The target is a peptidase A2 domain-containing protein from Paenibacillaceae.

Target sequence: MNLELINGLPFISVKVTFRDQEITLNNVLIDTGSAGTIFKAELLRSIGVYPEANDYTCAIRGIGGSEVVFFKTINTIEIEEIQLNHFEIEVGEMNYGFPINGILGFDFMQQAGIIIDTKNLEIHHNQ

Starting antibody Fv, with heavy (HC) and light (LC) chains each numbered sequentially: VH: EVQLVESGGGLVKPGGSLKLSCAASGFTLSDYWMSWVRQTPEKRLEWVAMIRPSPTIKYYPDSVKGRFTISRDNAKNTLYLQMSSLRSEDTAMYYCARNSGIKGLEYWGQGTLVTVSS VL: DIQMTQSPASQSASLGESVTITCLASQTILDFLAWYQQKPGKSPQLLIYAADNLLDGVPSRFSGSGSGTKFSFKISSLQAEDFVSYYCQQSFDFLITFGGGTKLEIK

Structure prediction before any mutation:
């Protein structure tokens, strides 16, 4: 599976399924320095992802200061052949001044057993 | 009906270890943010650990970081707090609690008492 | 860490009176503040979330207000069962902190 370099940073497409609706998000940054996985609220609204009464909500610190996000457990998250079920994501506005639709964080990488080959711009999963 | 039942408290000497359990019923534990909160003999409430539905992400205050570990067993629907290098100031009633999003800590257990004394 | 300063630490009052308890945050927490009641020998019980929203089943004599750094909790027309302890709690970020508590005693 191949990574795309945009301005020297690794990007990938991610498929998200929520309540039998799905979306494929391009321009998702791979970031081992992020503990959580976050996606752009504007895009996730198209598959019915909205804040609900029991969703955890707090401020997180990121580029340009604090941002209030809500948390959602989605049915599946998938990168080509690698899939996790029942996965928690962060949902925020993500207005960072750079075209980014999400950040794939260490939580996904650790649960899926991801191996990043930076020389060949590939990702694999650990058997 | 949502219920949380703590167990595993007791008397332990300074430097010792103890593992607390919280049995959850009426909901799937792995769907919620879960916390441990302690109440000292002086009646102060202190949050000491939190785990997200994403089990690799955990939060601790500096006072217990490196000594306490929150975990869960999804098959048993049970939350744990592993405590080590215990000190007299860790003496408290320990509660598990479910975070209900913006509603804060809506559901609490009855607590289990930990006493750290020579 | 966000420090929560709760005052007073104790308060005496008579049945039917009103009391106000205050929490001050060391930085803005927007409205990410909850109020808890704790009866002797029991675990804390959530009364108010998001600064001013009463949990279902909480009597209307309880109210909360404030945003940013200053928050107030008021009990109007005190009943006998209200003479217990109260705590505020912030959840603005991942590091939850509580106020020091207020014990309400009957005169």
């Amino acid at each position: 599976m191949n990574l795309e370099l945009i301005n020297g940073l690794p990007f990938i497409s991610v498929k998200v399924t929520f309540r039998d609706q799905e979306i494929t998000l391009n321009n998702v940054l791979i970031d081992t320095g992020s503990a959580g996985t976050i996606f752009k609220a504007e895009l996730l609204r198209s598959i019915g992802v909205y804040p609900e009464a029991n969703d955890y909500t707090c401020a997180i610190r990121g580029i340009g200061g604090s941002e209030v996000v809500f948390f959602k457990t989605i049915n599946t998250i998938e990168i080509e052949e690698i899939q996790l079920n029942h996965f928690e994501i962060e949902v925020g506005e993500m207005n960072y001044g750079f075209p980014i639709n999400g950040i794939l964080g260490f939580d996904f990488m650790q649960q899926a057993g991801i191996i990043i080959d930076t020389k060949n711009l590939e990702i694999h999963h650990n058997q | 009906e949502v219920q949380l039942v703590e167990s595993g408290g007791g008397l332990v000497k300074p430097g010792g270890s103890l593992k607390l359990s919280c049995a959850a019923s009426g909901f799937t534990l792995s769907d919620y943010w879960m916390s441990w909160v302690r109440q000292t003999p002086e009646k102060r409430l202190e949050w000491v650990a939190m785990i997200r539905p994403s089990p690799t992400i955990k939060y601790y205050p500096d006072s217990v970081k490196g000594r306490f570990t929150i975990s869960r067993d999804n098959a048993k629907n049970t939350l744990y707090l592993q405590m080590s290098s215990l000190r007299s100031e860790d003496t408290a009633m320990y509660y598990c609690a479910r975070n209900s999003g913006i509603k804060g800590l809506e559901y609490w257990g009855q607590g289990t008492l930990v006493t750290v004394s020579s | 860490d966000i420090q929560m300063t709760q005052s007073p630490a104790s308060q005496s009052a008579s049945l039917g009176e009103s009391v106000t308890i205050t929490c001050l945050a060391s930085q803005t927490i927007l409205d990410f503040l909850a109020w808890y009641q704790q009866k002797p020998g029991k675990s804390p019980q959530l009364l108010i979330y998001a600064a001013d929203n009463l949990l279902d089943g909480v009597p209307s004599r309880f109210s909360g207000s404030g945003s940013g750094t200053k928050f107030s909790f008021k009990i109007s027309s005190l009943q006998a069962e209200d003479f217990v302890s109260y705590y505020c709690q912030q959840s603005f970020d991942f590091l939850i902190t509580f106020g020091g508590g207020t014990k309400l005693e009957i005169k």

Every structure here is a model, and every verdict on binding is a prediction drawn from that model, not a measurement.

What happens with HC S54R, where a CDR-H2 serine hydrogen-bonds to Gln111 on a target helix? The variant scores below the starting design, which remains the reference. The arginine keeps that bond, packs against target Asp107 and Gln111, and bonds to the Asp107 backbone, while HC Arg52 stops packing on target Glu88. The added contacts bring no benefit, perhaps because a long side chain is awkward to fit here.

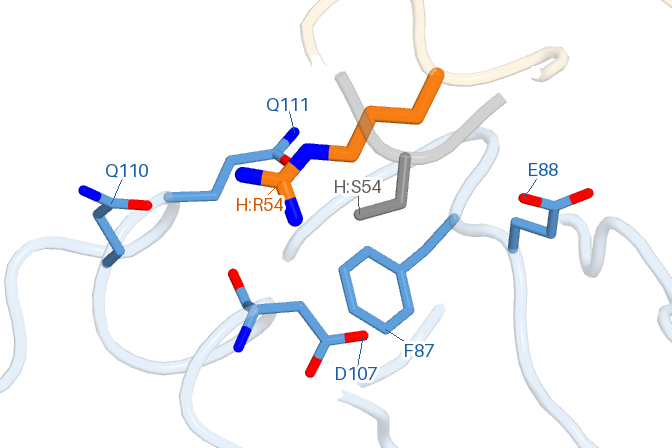
HC S54R near target Asp107, Gln110 and Gln111, with the old side chain in gray, the new one in orange and target residues in blue. Here and below, any dashes link polar atoms that lie close in one sampled model; the text counts only contacts that most of the models share.

HC Trp33, in CDR-H1, lies against target Tyr56, Phe71 and Glu88 and hydrogen-bonds to the glutamate. How does HC W33H fare? It scores below the reference. Histidine retains the bond and both aromatic neighbors, but neither it nor HC Arg52 packs on Glu88. Small gains elsewhere do not compensate, and a polar ring may be a poor partner for the two aromatics.

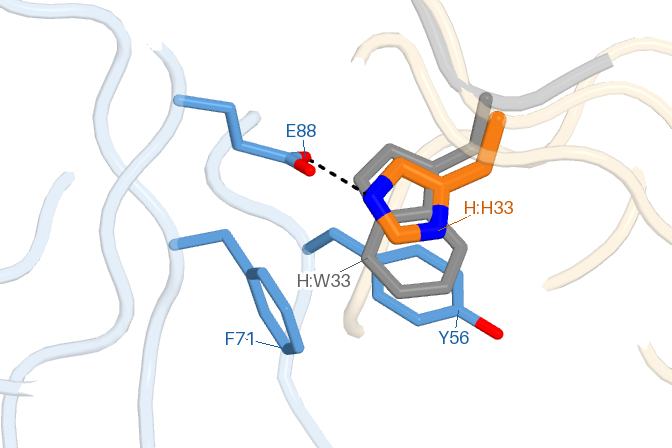
HC W33H with target Tyr56, Phe71 and Glu88.

And HC M50F, at a CDR-H2 methionine that rests on target Tyr56? Here the score falls below the reference. Phenylalanine touches the same tyrosine, so the contacts offer no explanation, though a flexible chain may fit this space more easily than a rigid ring.

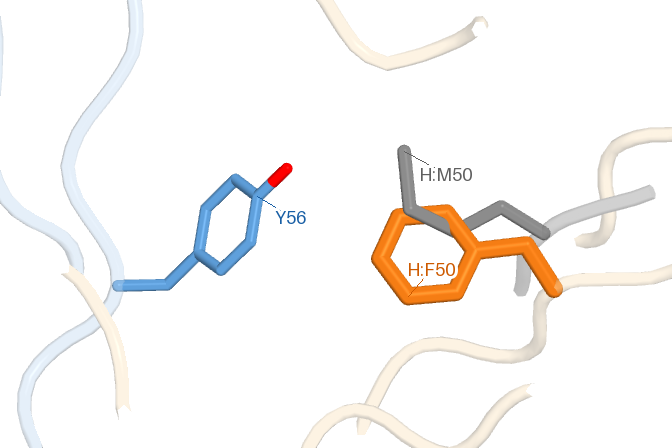
HC M50F beside target Tyr56.

What about HC R52Y + I102K? HC Arg52, in CDR-H2, packs on target Phe71 and forms salt bridges with Glu88 and Glu90, while HC Ile102, in CDR-H3, has no steady contact. The pair scores far below the reference, and the model cannot place the antibody with confidence. Losing a positive charge beside two glutamates is the likely cause, but the lysine may share the blame.

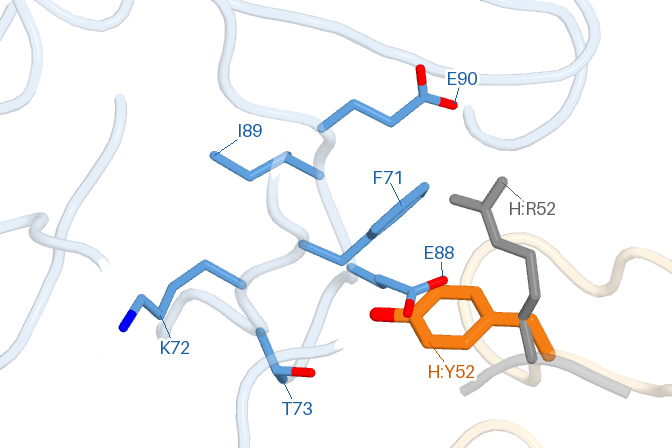
HC R52Y overlaid on the reference's pose, near target Phe71, Glu88 and Glu90.

LC Asp93, in CDR-L3, only grazes target Tyr56, Cys58 and Ala59. Does LC D93S make a difference? It does, scoring below the reference. The serine makes no lasting contact, although LC Phe94 picks up target Tyr56. Such faint contacts explain little; the aspartate may help through its charge or by shaping the loop.

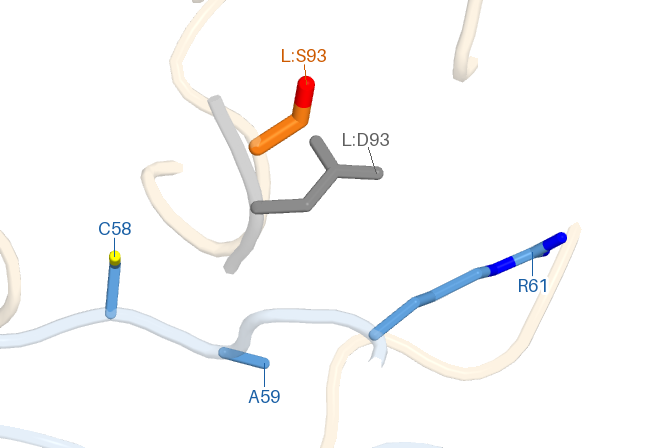
LC D93S near target Cys58, Ala59 and Arg61.

How about HC W33F, replacing the tryptophan that spans target Tyr56, Phe71 and Glu88? This variant scores above the reference and takes its place. Phenylalanine stays against both aromatics and gives up the hydrogen bond to Glu88, while HC Ser54 now packs on Glu88 and LC Phe94 on Tyr56. Since histidine keeps that bond and does worse, a compact nonpolar ring seems to matter more than the bond.

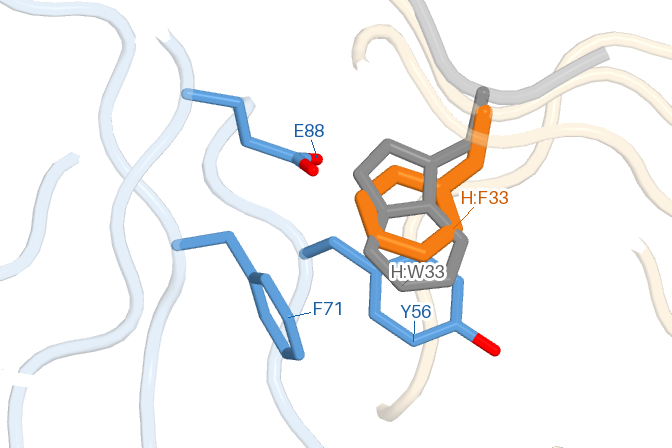
HC W33F with target Tyr56, Phe71 and Glu88.

In CDR-H3, HC Arg98 has no steady target contact and HC Gly101 brushes target Tyr56 and Thr57. What does HC R98G + G101M do? Together the swaps score below the reference. The methionine packs on Tyr56, HC Thr56 meets target Gln110, and the new glycine stays out of contact. Removing the arginine may loosen the loop, or the methionine may fit poorly; the two effects cannot be separated.

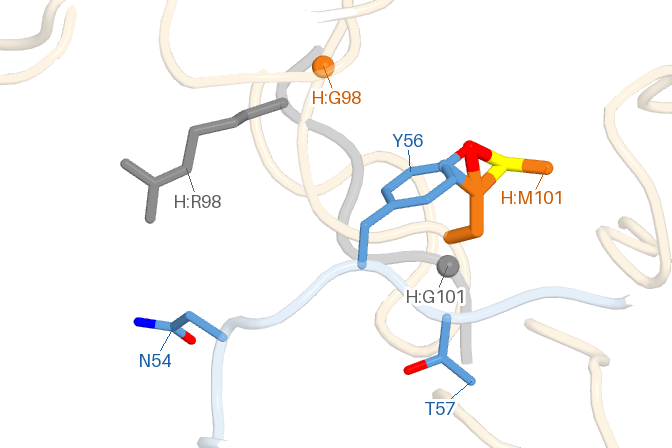
HC R98G + G101M, with target Asn54, Tyr56 and Thr57.

Suppose that glycine, at the edge of target Tyr56 and Thr57, changes alone, as HC G101L? The result scores far below the reference, with no reliable binding pose. A branched, hydrophobic side chain may crowd this largely polar stretch of the target.

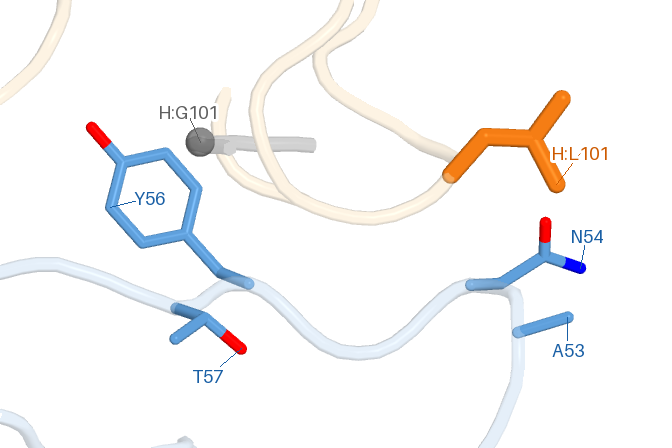
HC G101L overlaid on the reference's pose, near target Ala53, Asn54, Tyr56 and Thr57.

HC Pro53, in CDR-H2, sits against target Glu88. What comes of HC P53R? Scoring above the reference, it is carried forward. The arginine forms a salt bridge with Glu88 and packs on both it and Tyr56, and the backbones of HC Phe33 and HC Asn99 now hydrogen-bond to that tyrosine. HC Asp31 loses its bond to target His86, and HC Arg52 and Ser54 stop packing on Glu88. A second positive charge at the acidic patch, with a firmer hold on Tyr56, probably outweighs those losses.

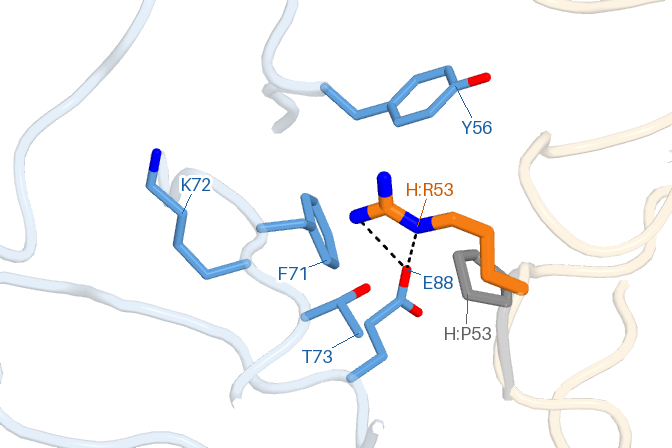
HC P53R with target Tyr56, Phe71 and Glu88.

What of HC Y32F, which removes the hydroxyl from a CDR-H1 tyrosine in marginal contact with target Tyr56? The variant scores about level with the reference, which stays. Phenylalanine is just as peripheral, and HC Ile102 stops packing on target Thr57. The hydroxyl appears to contribute little.

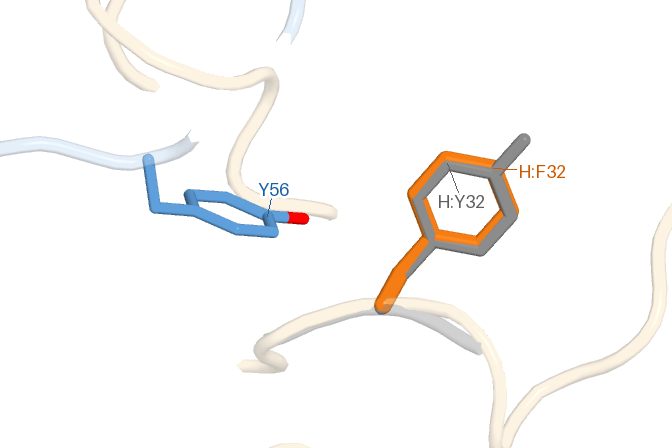
HC Y32F beside target Tyr56.

HC Ser54 bonds to target Gln111, and LC Phe32, in CDR-L1, packs on target Thr57 and Cys58. Where does HC S54R + LC F32W land? It scores far below the reference. The arginine only skims target Asp107, the tryptophan lies on target Pro51, Thr57 and Val68, and HC Ile102 makes backbone bonds with target Ala53 and Asp55. Meanwhile HC Arg52 loses its salt bridge to Glu90, and HC Phe33 and Arg53 no longer pack on Glu88. The two larger side chains may shift the antibody away from the glutamates. S54R has already done worse alone, but each swap's share here is unknown.

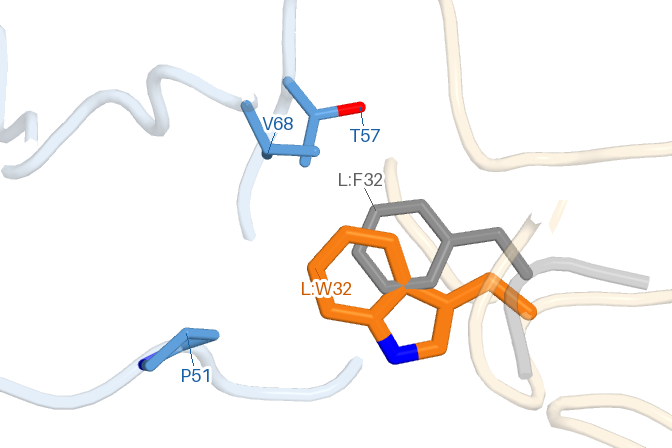
LC F32W near target Pro51, Thr57 and Val68, with the earlier binder overlaid on the variant's pose.

What does LC F94P do, in a CDR-L3 position that touches target Cys58 and Phe71? This one scores above the reference and replaces it. Proline keeps only Cys58, LC Phe92 gains target Val68, and HC Ile102 eases off target Thr57. The contacts alone hardly explain the gain. Proline restricts the backbone, so it may hold the loop in a shape that suits the neighboring target strand.

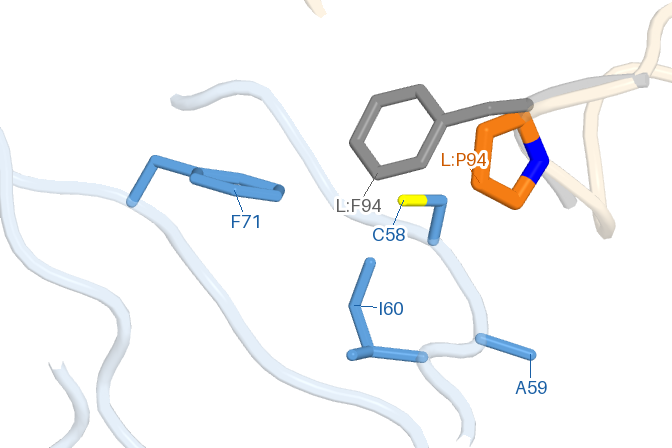
LC F94P with target Cys58, Ala59, Ile60 and Phe71.

HC Pro55, in CDR-H2, grazes target Gln111, and HC Ser100, in CDR-H3, grazes target Tyr56. How does HC P55I + S100G turn out? The combination scores far below the reference. The isoleucine finds no steady partner and the glycine remains marginal. Target Tyr56 loses its bond from HC Phe33 and its packing with HC Arg53, and HC Thr56 leaves target Gln110. Both swaps give the backbone more freedom, so either could unsettle a loop that positions other residues.

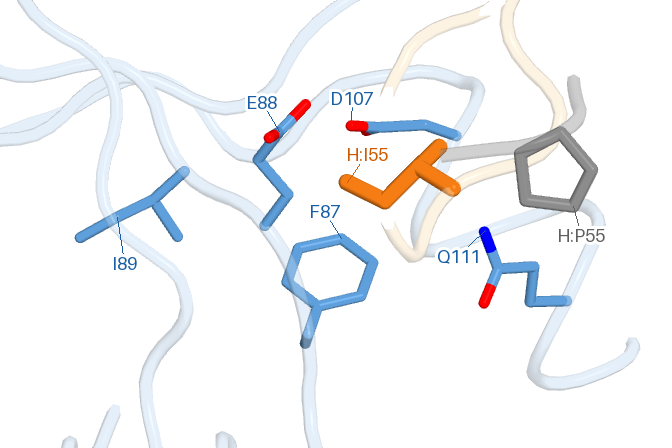
HC P55I near target Phe87, Glu88, Asp107 and Gln111.

What follows from HC R53H + LC F32A, when HC Arg53 packs on target Tyr56 and pairs with Glu88, and LC Phe32 rests on target Thr57? The score drops far below the reference, and no trustworthy pose emerges. Histidine is shorter and mostly neutral, so it probably cannot replace the salt bridge, while alanine removes a ring on the light-chain side. Either loss could be responsible.

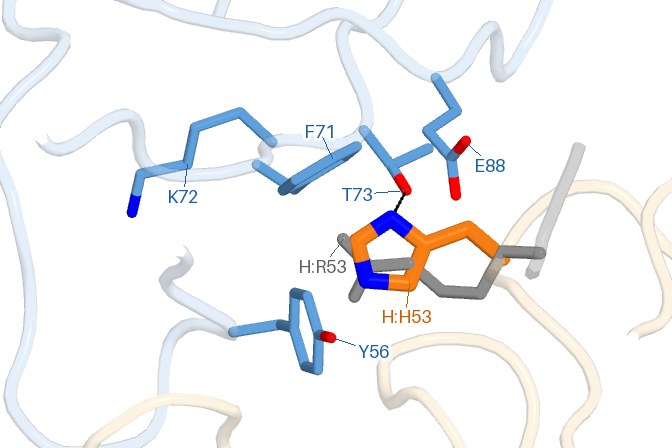
HC R53H with target Tyr56, Phe71 and Glu88.

HC Ile57, in CDR-H2, nestles against target Ala35 and Asp107. What is the effect of HC I57K? The variant scores far below the reference, leaving its placement on the target uncertain. Although an aspartate is nearby, the site seems to need compact, nonpolar packing, and a lysine may be costly to bury there.

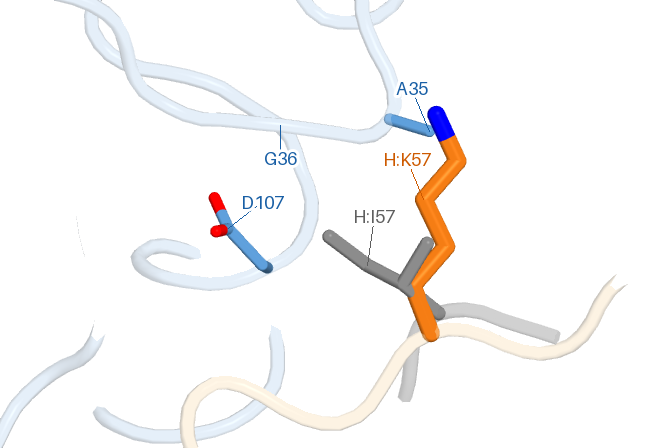
HC I57K overlaid on the reference's pose, near target Ala35, Gly36 and Asp107.

And HC I102R, where the CDR-H3 isoleucine lightly touches target Ala53, Asp55 and Thr57? This swap scores below the reference. Arginine only brushes Thr57, and target Tyr56 loses its packing with HC Arg53 and its bonds from the HC Phe33 and Asn99 backbones. The cost seems indirect, arising from a looser hold on the tyrosine.

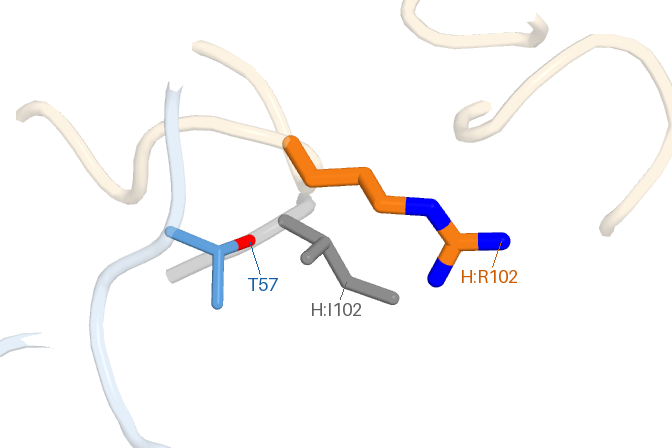
HC I102R near target Thr57, with the earlier binder overlaid on the variant's pose.

What about HC G101N + I102R, where the glycine skims target Asn54, Asp55 and Tyr56 and the isoleucine skims Ala53, Asp55 and Thr57? The pair scores above the reference and becomes the new one. The asparagine hydrogen-bonds to the backbone of Asn54 and packs on Asn54 and Tyr56, while the arginine has no steady contact. Because I102R alone does worse, the asparagine probably supplies the gain, though it is never tried by itself. Unlike leucine or methionine, it offers a good hydrogen-bond donor to the target loop.

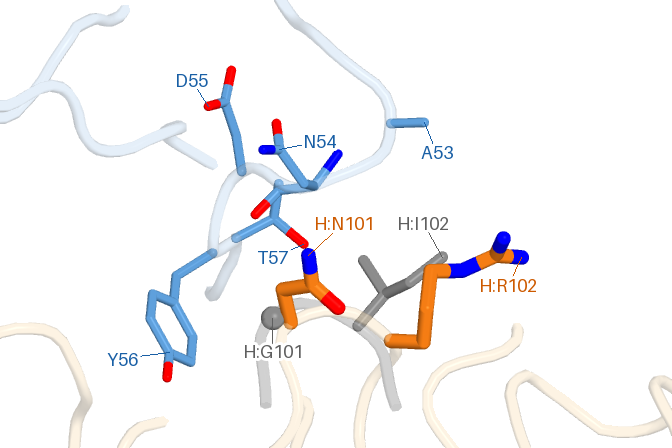
HC G101N + I102R with target Ala53, Asn54, Asp55, Tyr56 and Thr57.

That variant is the best overall. It carries HC W33F + P53R + G101N + I102R and LC F94P, and it scores far above the starting design, with a confidently modeled interface.

Final sequence: VH: EVQLVESGGGLVKPGGSLKLSCAASGFTLSDYFMSWVRQTPEKRLEWVAMIRRSPTIKYYPDSVKGRFTISRDNAKNTLYLQMSSLRSEDTAMYYCARNSNRKGLEYWGQGTLVTVSS VL: DIQMTQSPASQSASLGESVTITCLASQTILDFLAWYQQKPGKSPQLLIYAADNLLDGVPSRFSGSGSGTKFSFKISSLQAEDFVSYYCQQSFDPLITFGGGTKLEIK

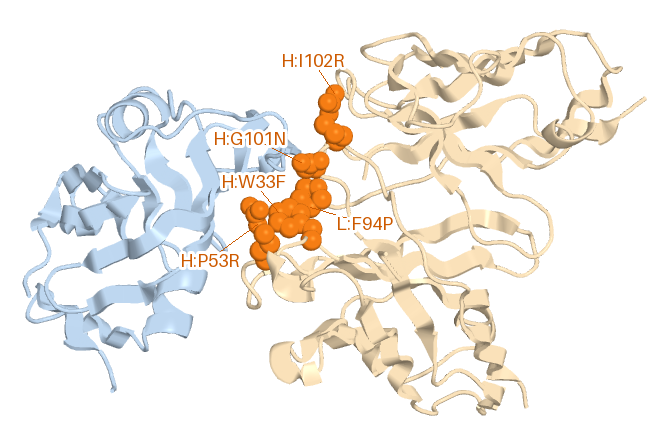
The final complex, with the target in pale blue, the binder in pale orange and side chains that differ from the start as orange spheres.

So what does this target want from a binder? The predictions favor positive charge at its Glu88 and Glu90, with HC Arg52 bridging both and HC Arg53 reinforcing Glu88. They also favor surrounding target Tyr56, using a compact nonpolar ring at HC 33 that reaches Phe71 too, backbone hydrogen bonds from HC Phe33 and Asn99, and a small amide at HC 101 that bonds to the target's Asn54 backbone.

Around that center, the models prefer serine at HC 54 for target Gln111, isoleucine at HC 57 for Ala35 and Asp107, and methionine over phenylalanine at HC 50. Along the target strand from Thr57 to Ala59, they favor LC Phe32 on Thr57, LC Pro94 on Cys58 and a backbone bond from LC Phe92 to Ala59, with LC Asp93 left in place.

The predictions argue against histidine at HC 33, long charged side chains at HC 54 or 57, and hydrophobic bulk at HC 101. Variants that remove either CDR-H2 arginine or free up the loop backbones also do poorly, though those swaps come only in pairs. Extra contacts are no guarantee of better predicted binding, least of all when they come at the expense of the target's Tyr56 or its two glutamates.